The target is nucleoside 2-deoxyribosyltransferase from Streptomyces, possibly a single domain of it: MSQIKVLLVGGPSFFPPEERVQFTASLTEKIKHRFGAGYEHFLHEGEYEKLDGDDIPVFVWKTRTAIAE

The starting binder is a nanobody, numbered sequentially along its chain: QVQLVESGGGLVQPGGSLRLSCAASGFTISDTLMTWVRQAPGKGPEWIAVILKSGRIYRTDSTKGRFTISRDNAKNTLYLQMTSLKPEDTALYYCAKYLKSSGGSYYRGPGTQVTVSS

Predicted complex (target, then binder):
Amino acid sequence: MSQIKVLLVGGPSFFPPEERVQFTASLTEKIKHRFGAGYEHFLHEGEYEKLDGDDIPVFVWKTRTAIAE
Amino acid sequence: QVQLVESGGGLVQPGGSLRLSCAASGFTISDTLMTWVRQAPGKGPEWIAVILKSGRIYRTDSTKGRFTISRDNAKNTLYLQMTSLKPEDTALYYCAKYLKSSGGSYYRGPGTQVTVSS
């Protein structure tokens, strides 16, 4: 099963640059990425960016949710 | 070889403004995304803003719109315009370029210190 390298943009300042390159199985599903005490939620809206010559999908931050209990 | 050199930092009073510069060499800044990051003593790195190759900008809400990323492609230079500065903005500010390796590795400059104090 291949994973797709993606770039996460936007969101809170505490979500650091080293967490913003991620891998996902699907461009049509939200990325729910745990960081700290919550989840950062990202959607692909059709934008791509070059990262050292590779075209990678861009996912845009939408919201943060707390860890559910 | 890739080089990033930040400048424009310094000591400023609360409410003041600064414009940081990041001079790039070894690559063309308009051909890739560029980002600004800051790190205060005892804290992890904080993402501030990114400008995509297309010119599209994403900014953190944490600075309440007080900081604006831009670039001058003719000078191969990235900027961060900061206004209404607060003591909590005190940090080392650096620009960064992502590398093609997996895991979100990036190249950054040595940074420029911004100190907001009365």

Nothing here is measured: the structures are predicted, and every binding outcome is inferred from them.

For the R56F variant, the predicted binding affinity declines. Arg56, in the binder's CDR2, forms a salt bridge with target Glu47, which an uncharged phenylalanine cannot do. The lost charge pair is a plausible cause, although the variant cannot be placed reliably on the target. The starting design remains the parent.

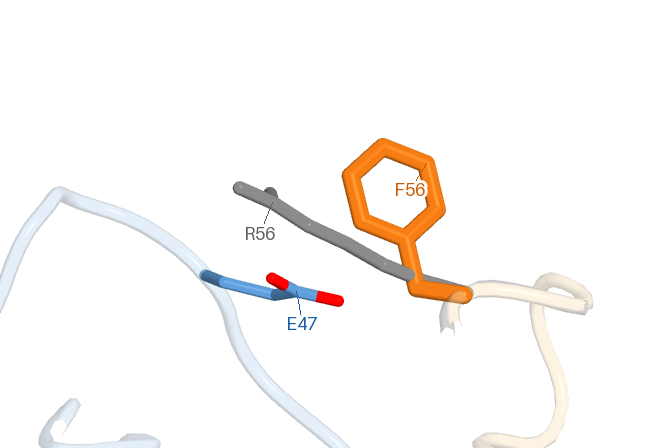
R56F laid onto the parent's pose near target Glu47, with the old side chain gray, the new one orange and the target blue. These views use one predicted model apiece and draw its polar contacts as dashes; some don't hold up in repeat predictions, and the text doesn't count them.

In silico, L52F should raise affinity for the target. Leu52 of CDR2 rests against target Glu49, whereas Phe52 reaches target Val9, Glu47 and Val60. The broad ring probably covers these strand valines better. Framework Trp47 also gains hydrogen bonds to the backbone of target Gly11 and Pro12, though it leaves target Arg20. This design becomes the parent.

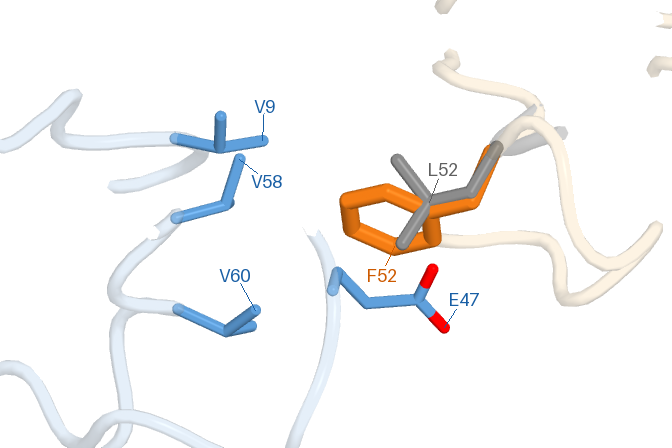
L52F with target Val9, Glu47, Val58 and Val60, the old binder laid onto the new pose.

With Y98S, modelled binding weakens. In the parent, Tyr98 of CDR3 lies against target Leu7, Val9 and Arg20 and hydrogen bonds to that arginine. Serine instead touches and hydrogen bonds to target Glu49. The new polar contact appears to be poor compensation for the surface the ring covers, and the swap is dropped.

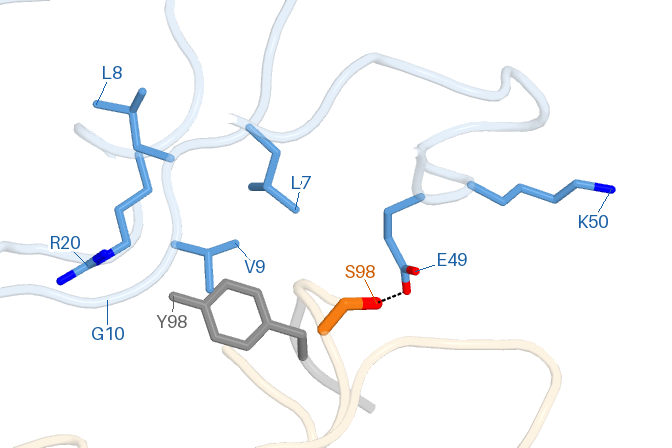
Y98S among target residues including Leu7, Val9, Arg20 and Glu49.

The R56Y design is flagged by the prediction as probably far looser than the parent. In this parent, binder Arg56 pairs with target Glu45 while lying near the like charge of target Lys62. Tyrosine would remove both the attraction and the repulsion, and the attraction seems to matter more, but the variant's placement is too uncertain to interpret. Arg56 stays.

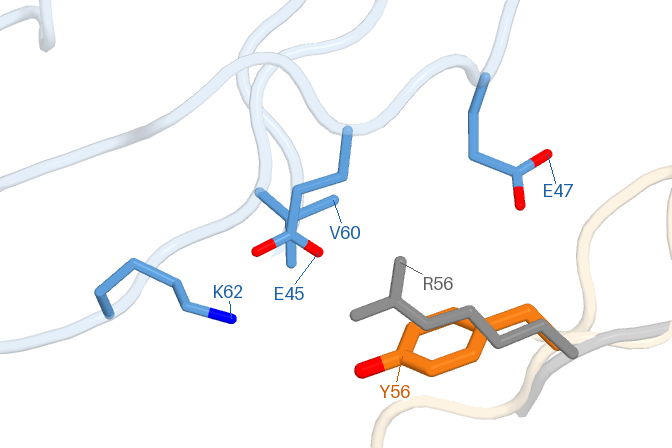
R56Y laid onto the parent's pose, with target Glu45, Glu47, Val60 and Lys62.

The K100S variant's computed grip on the target is tighter than before. Lys100 of CDR3 only grazes target Leu51. Serine settles against that leucine and hydrogen bonds to target Asp52 through both backbone and side chain, suggesting that a short polar residue lets the loop sit closer. Binder Thr32 also gains a hydrogen bond to the backbone of target Lys50. The parent is now L52F+K100S.

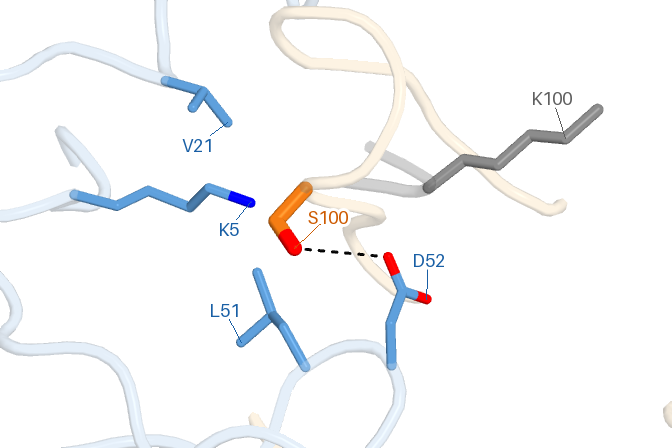
K100S with target Lys5, Val21, Leu51 and Asp52, the old binder laid onto the new pose.

Once T32F is in the sequence, affinity is expected to be much lower. Phenylalanine at this CDR1 position leans on target Glu49 and Lys50 but gives up the threonine's hydrogen bond to the Lys50 backbone. Binder Lys53 meanwhile trades its backbone bond to target Glu49 for a salt bridge with target Asp55. Hydrogen bonding along this strand seems worth more than added bulk, and Thr32 is kept.

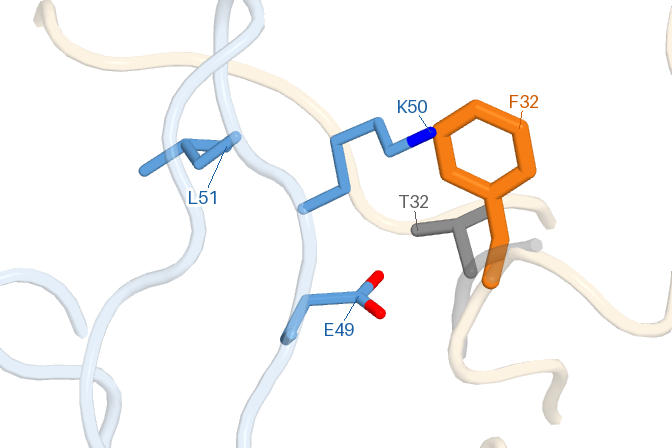
T32F beside target Glu49, Lys50 and Leu51.

For the F52H variant, the predicted affinity declines sharply. Binder Phe52 covers target Val9, Glu47 and Val60, while the histidine design finds no dependable binding arrangement. A smaller, more polar ring is presumably a poor partner for the valines. The parent is unchanged.

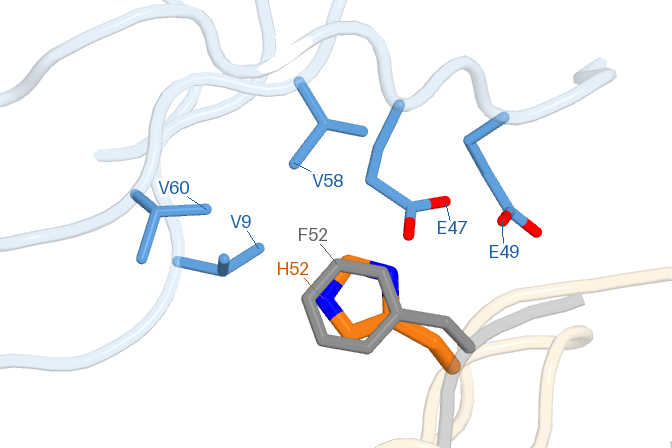
F52H with target Val9, Glu47, Glu49, Val58 and Val60.

In silico, F52M should lower affinity for the target considerably. Methionine keeps contact with target Val9 and Glu47 and adds Glu49 and Val58, but loses Val60, and binder Leu33 comes away from target Val9. Since leucine and histidine also trail phenylalanine, the site seems to prefer a side chain that is both flat and nonpolar. Phe52 is retained.

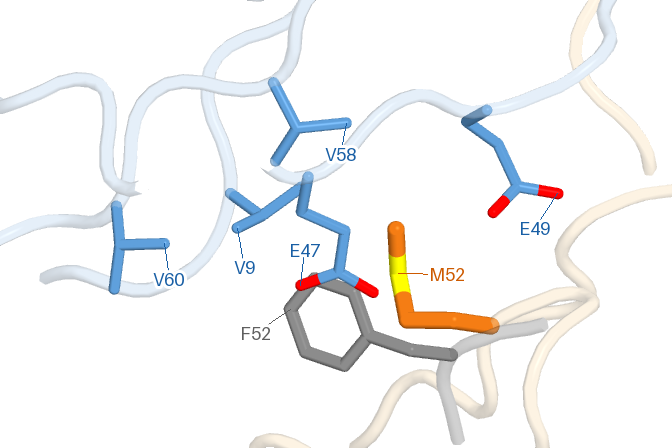
F52M with target Val9, Glu47, Glu49, Val58 and Val60.

With S105M, computed binding weakens greatly. Ser105 of CDR3 just brushes target Pro17, and methionine finds no lasting partner. Elsewhere, binder Thr32 and Trp47 lose hydrogen bonds to the target backbone, while binder Ser101 gains one to target Asp52. These mixed changes do not readily explain so large a drop. The swap is discarded.

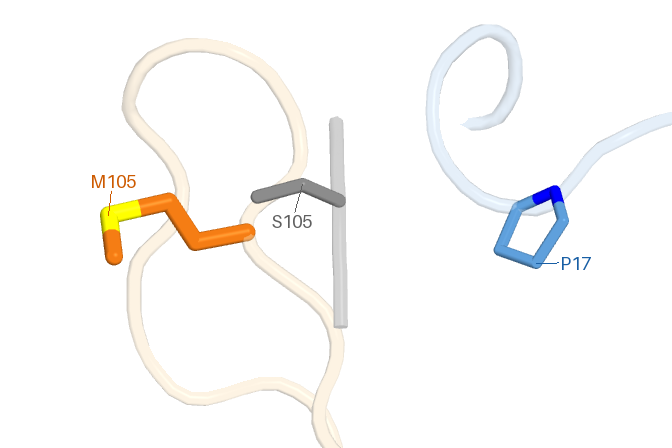
S105M near target Pro17.

Y58H is flagged in the modelling as probably much looser than the parent. Tyr58 of CDR2 lies across target Val9, Gly10 and Val60. Histidine holds Val60 but moves toward target Lys62 and hydrogen bonds to the backbone of target Trp61, while framework Glu46 loses target Ser13 and Phe14. The larger ring may be needed to reach Val9 and Gly10, and Tyr58 stays.

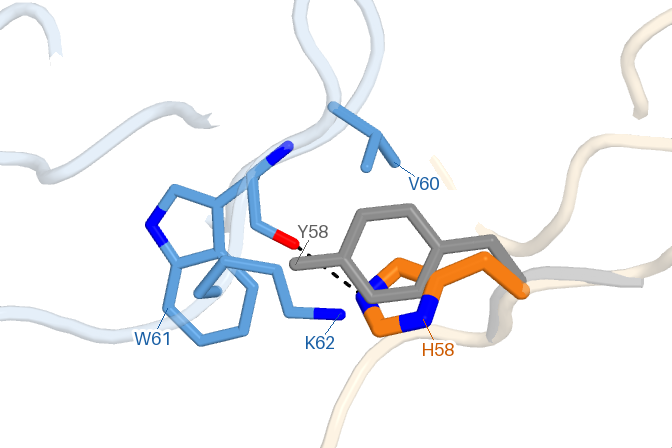
Y58H with target Val60, Trp61 and Lys62, the old binder laid onto the new pose.

The K53S variant's predicted grip is tighter than before. Lys53 of CDR2 bonds to target Glu49 through its backbone alone; serine keeps that bond and adds one from its hydroxyl. The pose shifts, so that binder Leu33 pairs backbone to backbone with target Lys50 and binder Thr32 bonds to the backbone of target Asp52. A closer fit along this strand is the likely benefit. The parent becomes L52F+K53S+K100S.

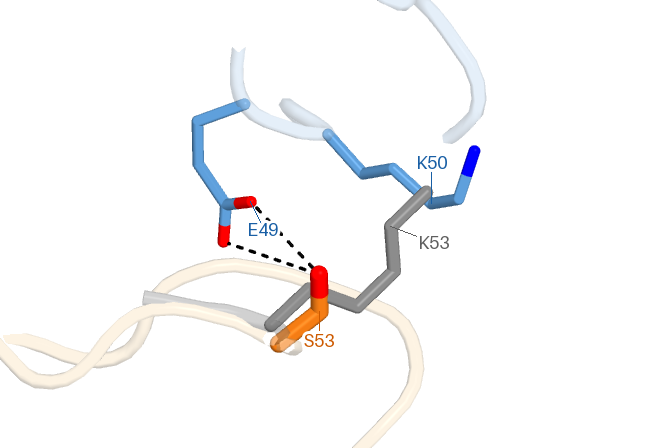
K53S with target Glu49 and Lys50, the old binder laid onto the new pose.

Once S100W is in place, modelled affinity is lower. Tryptophan keeps the serine's backbone bonds to target Lys5 and Asp52 and spreads over target Lys5, Val6, Leu7, Val21, Leu51 and Ile56. However, the side-chain bond to Asp52 disappears, as do the bonds from binder Thr32 and Leu33 to the target backbone. As with lysine, a large residue here seems to hinder close approach. Ser100 is kept.

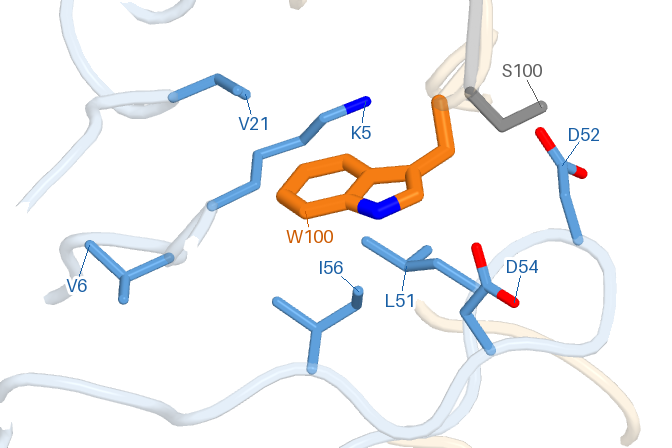
S100W among target residues including Lys5, Val21, Leu51 and Asp52.

For the R56S variant, the computed affinity declines steeply. Binder Arg56 pairs with target Glu47 in the current parent, whereas the short, neutral serine has no consistent contact. Binder Leu33 also loses its backbone pairing with target Lys50, and new framework contacts with target Phe14 apparently do not compensate. The parent stands.

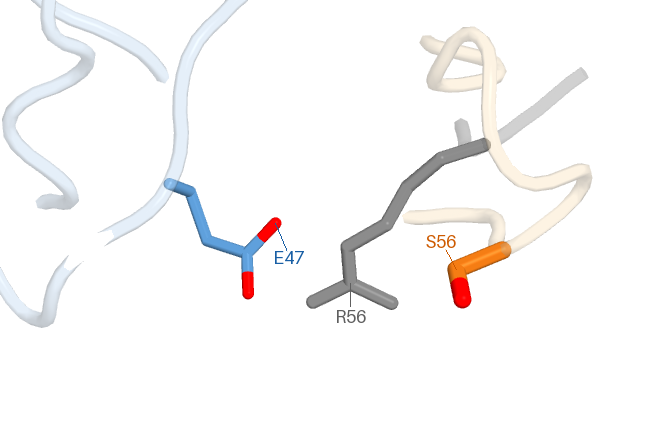
R56S near target Glu47.

In silico, D31Y should not appreciably alter affinity for the target. Aspartate and tyrosine at this CDR1 position both merely skim target Lys50, although binder Ser53 gains contact with that lysine. The position probably lies too near the rim for its charge or size to matter much. The swap is not carried forward.

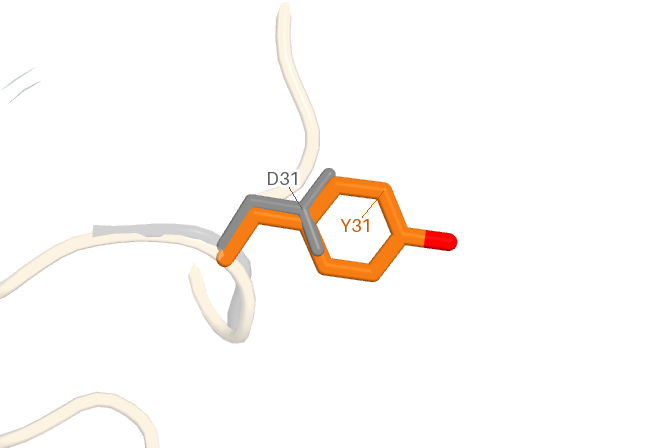
D31Y, with no target residue close enough to be drawn.

With R56G, predicted binding weakens. Glycine forfeits the salt bridge to target Glu47 and makes no stable contact, and the surrounding changes resemble those with serine. Aromatic and small replacements alike fall short of arginine, which points to its charge and reach, though the contacts do not explain why glycine costs less than serine. The binder keeps Arg56.

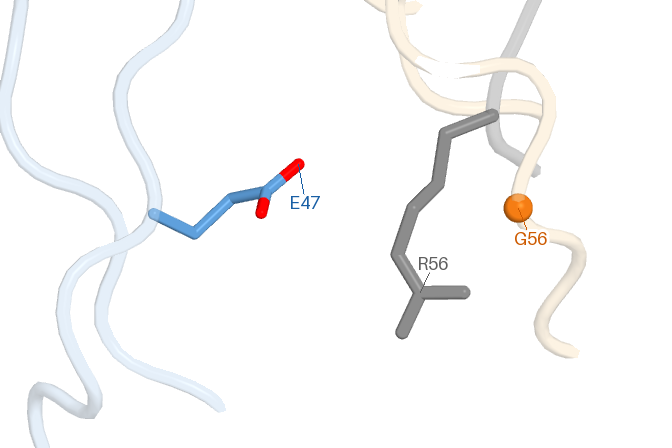
R56G near target Glu47.

The prediction flags Y106I as probably looser than the parent. Tyr106 of CDR3 rests on target Pro17 and Glu18, in a helix, but isoleucine touches only Glu18, and framework Pro45 also leaves Pro17. Aromatic rings often stack well against proline, which a branched aliphatic side chain may fail to reproduce. Tyr106 remains.

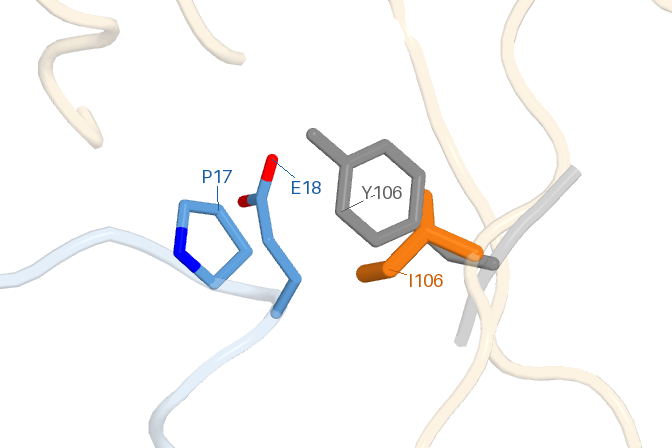
Y106I beside target Pro17 and Glu18.

The Y98H variant's modelled grip is far looser than before. Binder Tyr98 now hydrogen bonds to the backbone of target Pro17 and nestles among target Pro17, Val21 and Leu51. Histidine touches target Pro17 and Arg20 but loses the bond, the valine and the leucine. Together with the serine result, this suggests a need for tyrosine's length and nonpolar surface. The swap is rejected.

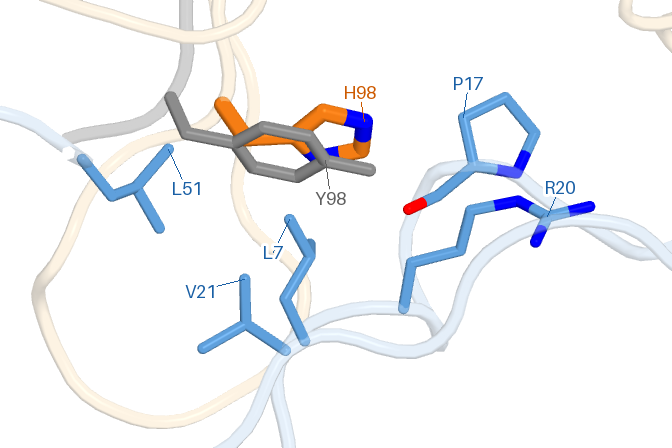
Y98H with target Leu7, Pro17, Arg20, Val21 and Leu51.

Once L99N is in the sequence, affinity is predicted to be lower. Leu99 of CDR3 has only glancing contact with target Leu51 and Asp52, to which asparagine adds an equally faint touch on target Val21. Binder Thr32 and Leu33 each lose a bond to the target backbone, so the effect may be indirect, through the way the loops sit. Leu99 is retained.

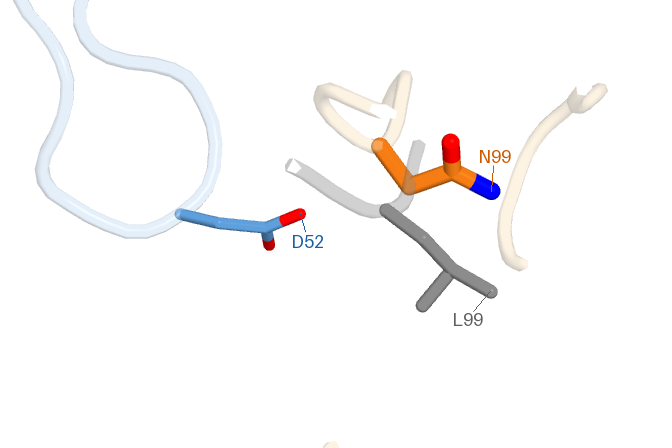
L99N near target Asp52.

The best design overall is L52F+K53S+K100S, which has a confidently modelled interface and is predicted to bind far better than the start: QVQLVESGGGLVQPGGSLRLSCAASGFTISDTLMTWVRQAPGKGPEWIAVIFSSGRIYRTDSTKGRFTISRDNAKNTLYLQMTSLKPEDTALYYCAKYLSSSGGSYYRGPGTQVTVSS

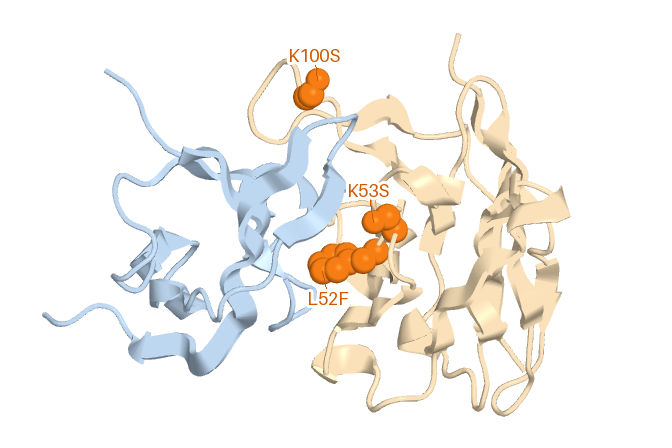
The whole final complex, with the target pale blue, the binder pale orange and the side chains that differ from the start as orange spheres.

The predictions favor a binder that covers the target's nonpolar patches with aromatic rings. In CDR2, Phe52 and Tyr58 share the surface formed by target Val9, Val58 and Val60. In CDR3, Tyr98 spans target Pro17, Val21 and Leu51, and Tyr106 covers Pro17 and Glu18. Framework Trp47, Thr60 and Ser62 hold the target loop around Ser13, although no swap tests them.

Along the target stretch from Glu47 to Asp52, the predictions favor close polar contacts: arginine at binder position 56 for the salt bridge, serines at 53 and 100 for hydrogen bonds to target Glu49 and Asp52, and Thr32 and Leu33 for bonds to the target backbone. They count against neutral residues at binder position 56, long or bulky ones at 32, 53 and 100, and histidine or nonaromatic replacements where tried at the aromatic positions. Binder Leu99 and Ser105 are best kept despite their faint contacts, while position 31 tolerates tyrosine. Touching more of the target brings no predicted gain in these designs when it costs the hydrogen bonds along this stretch.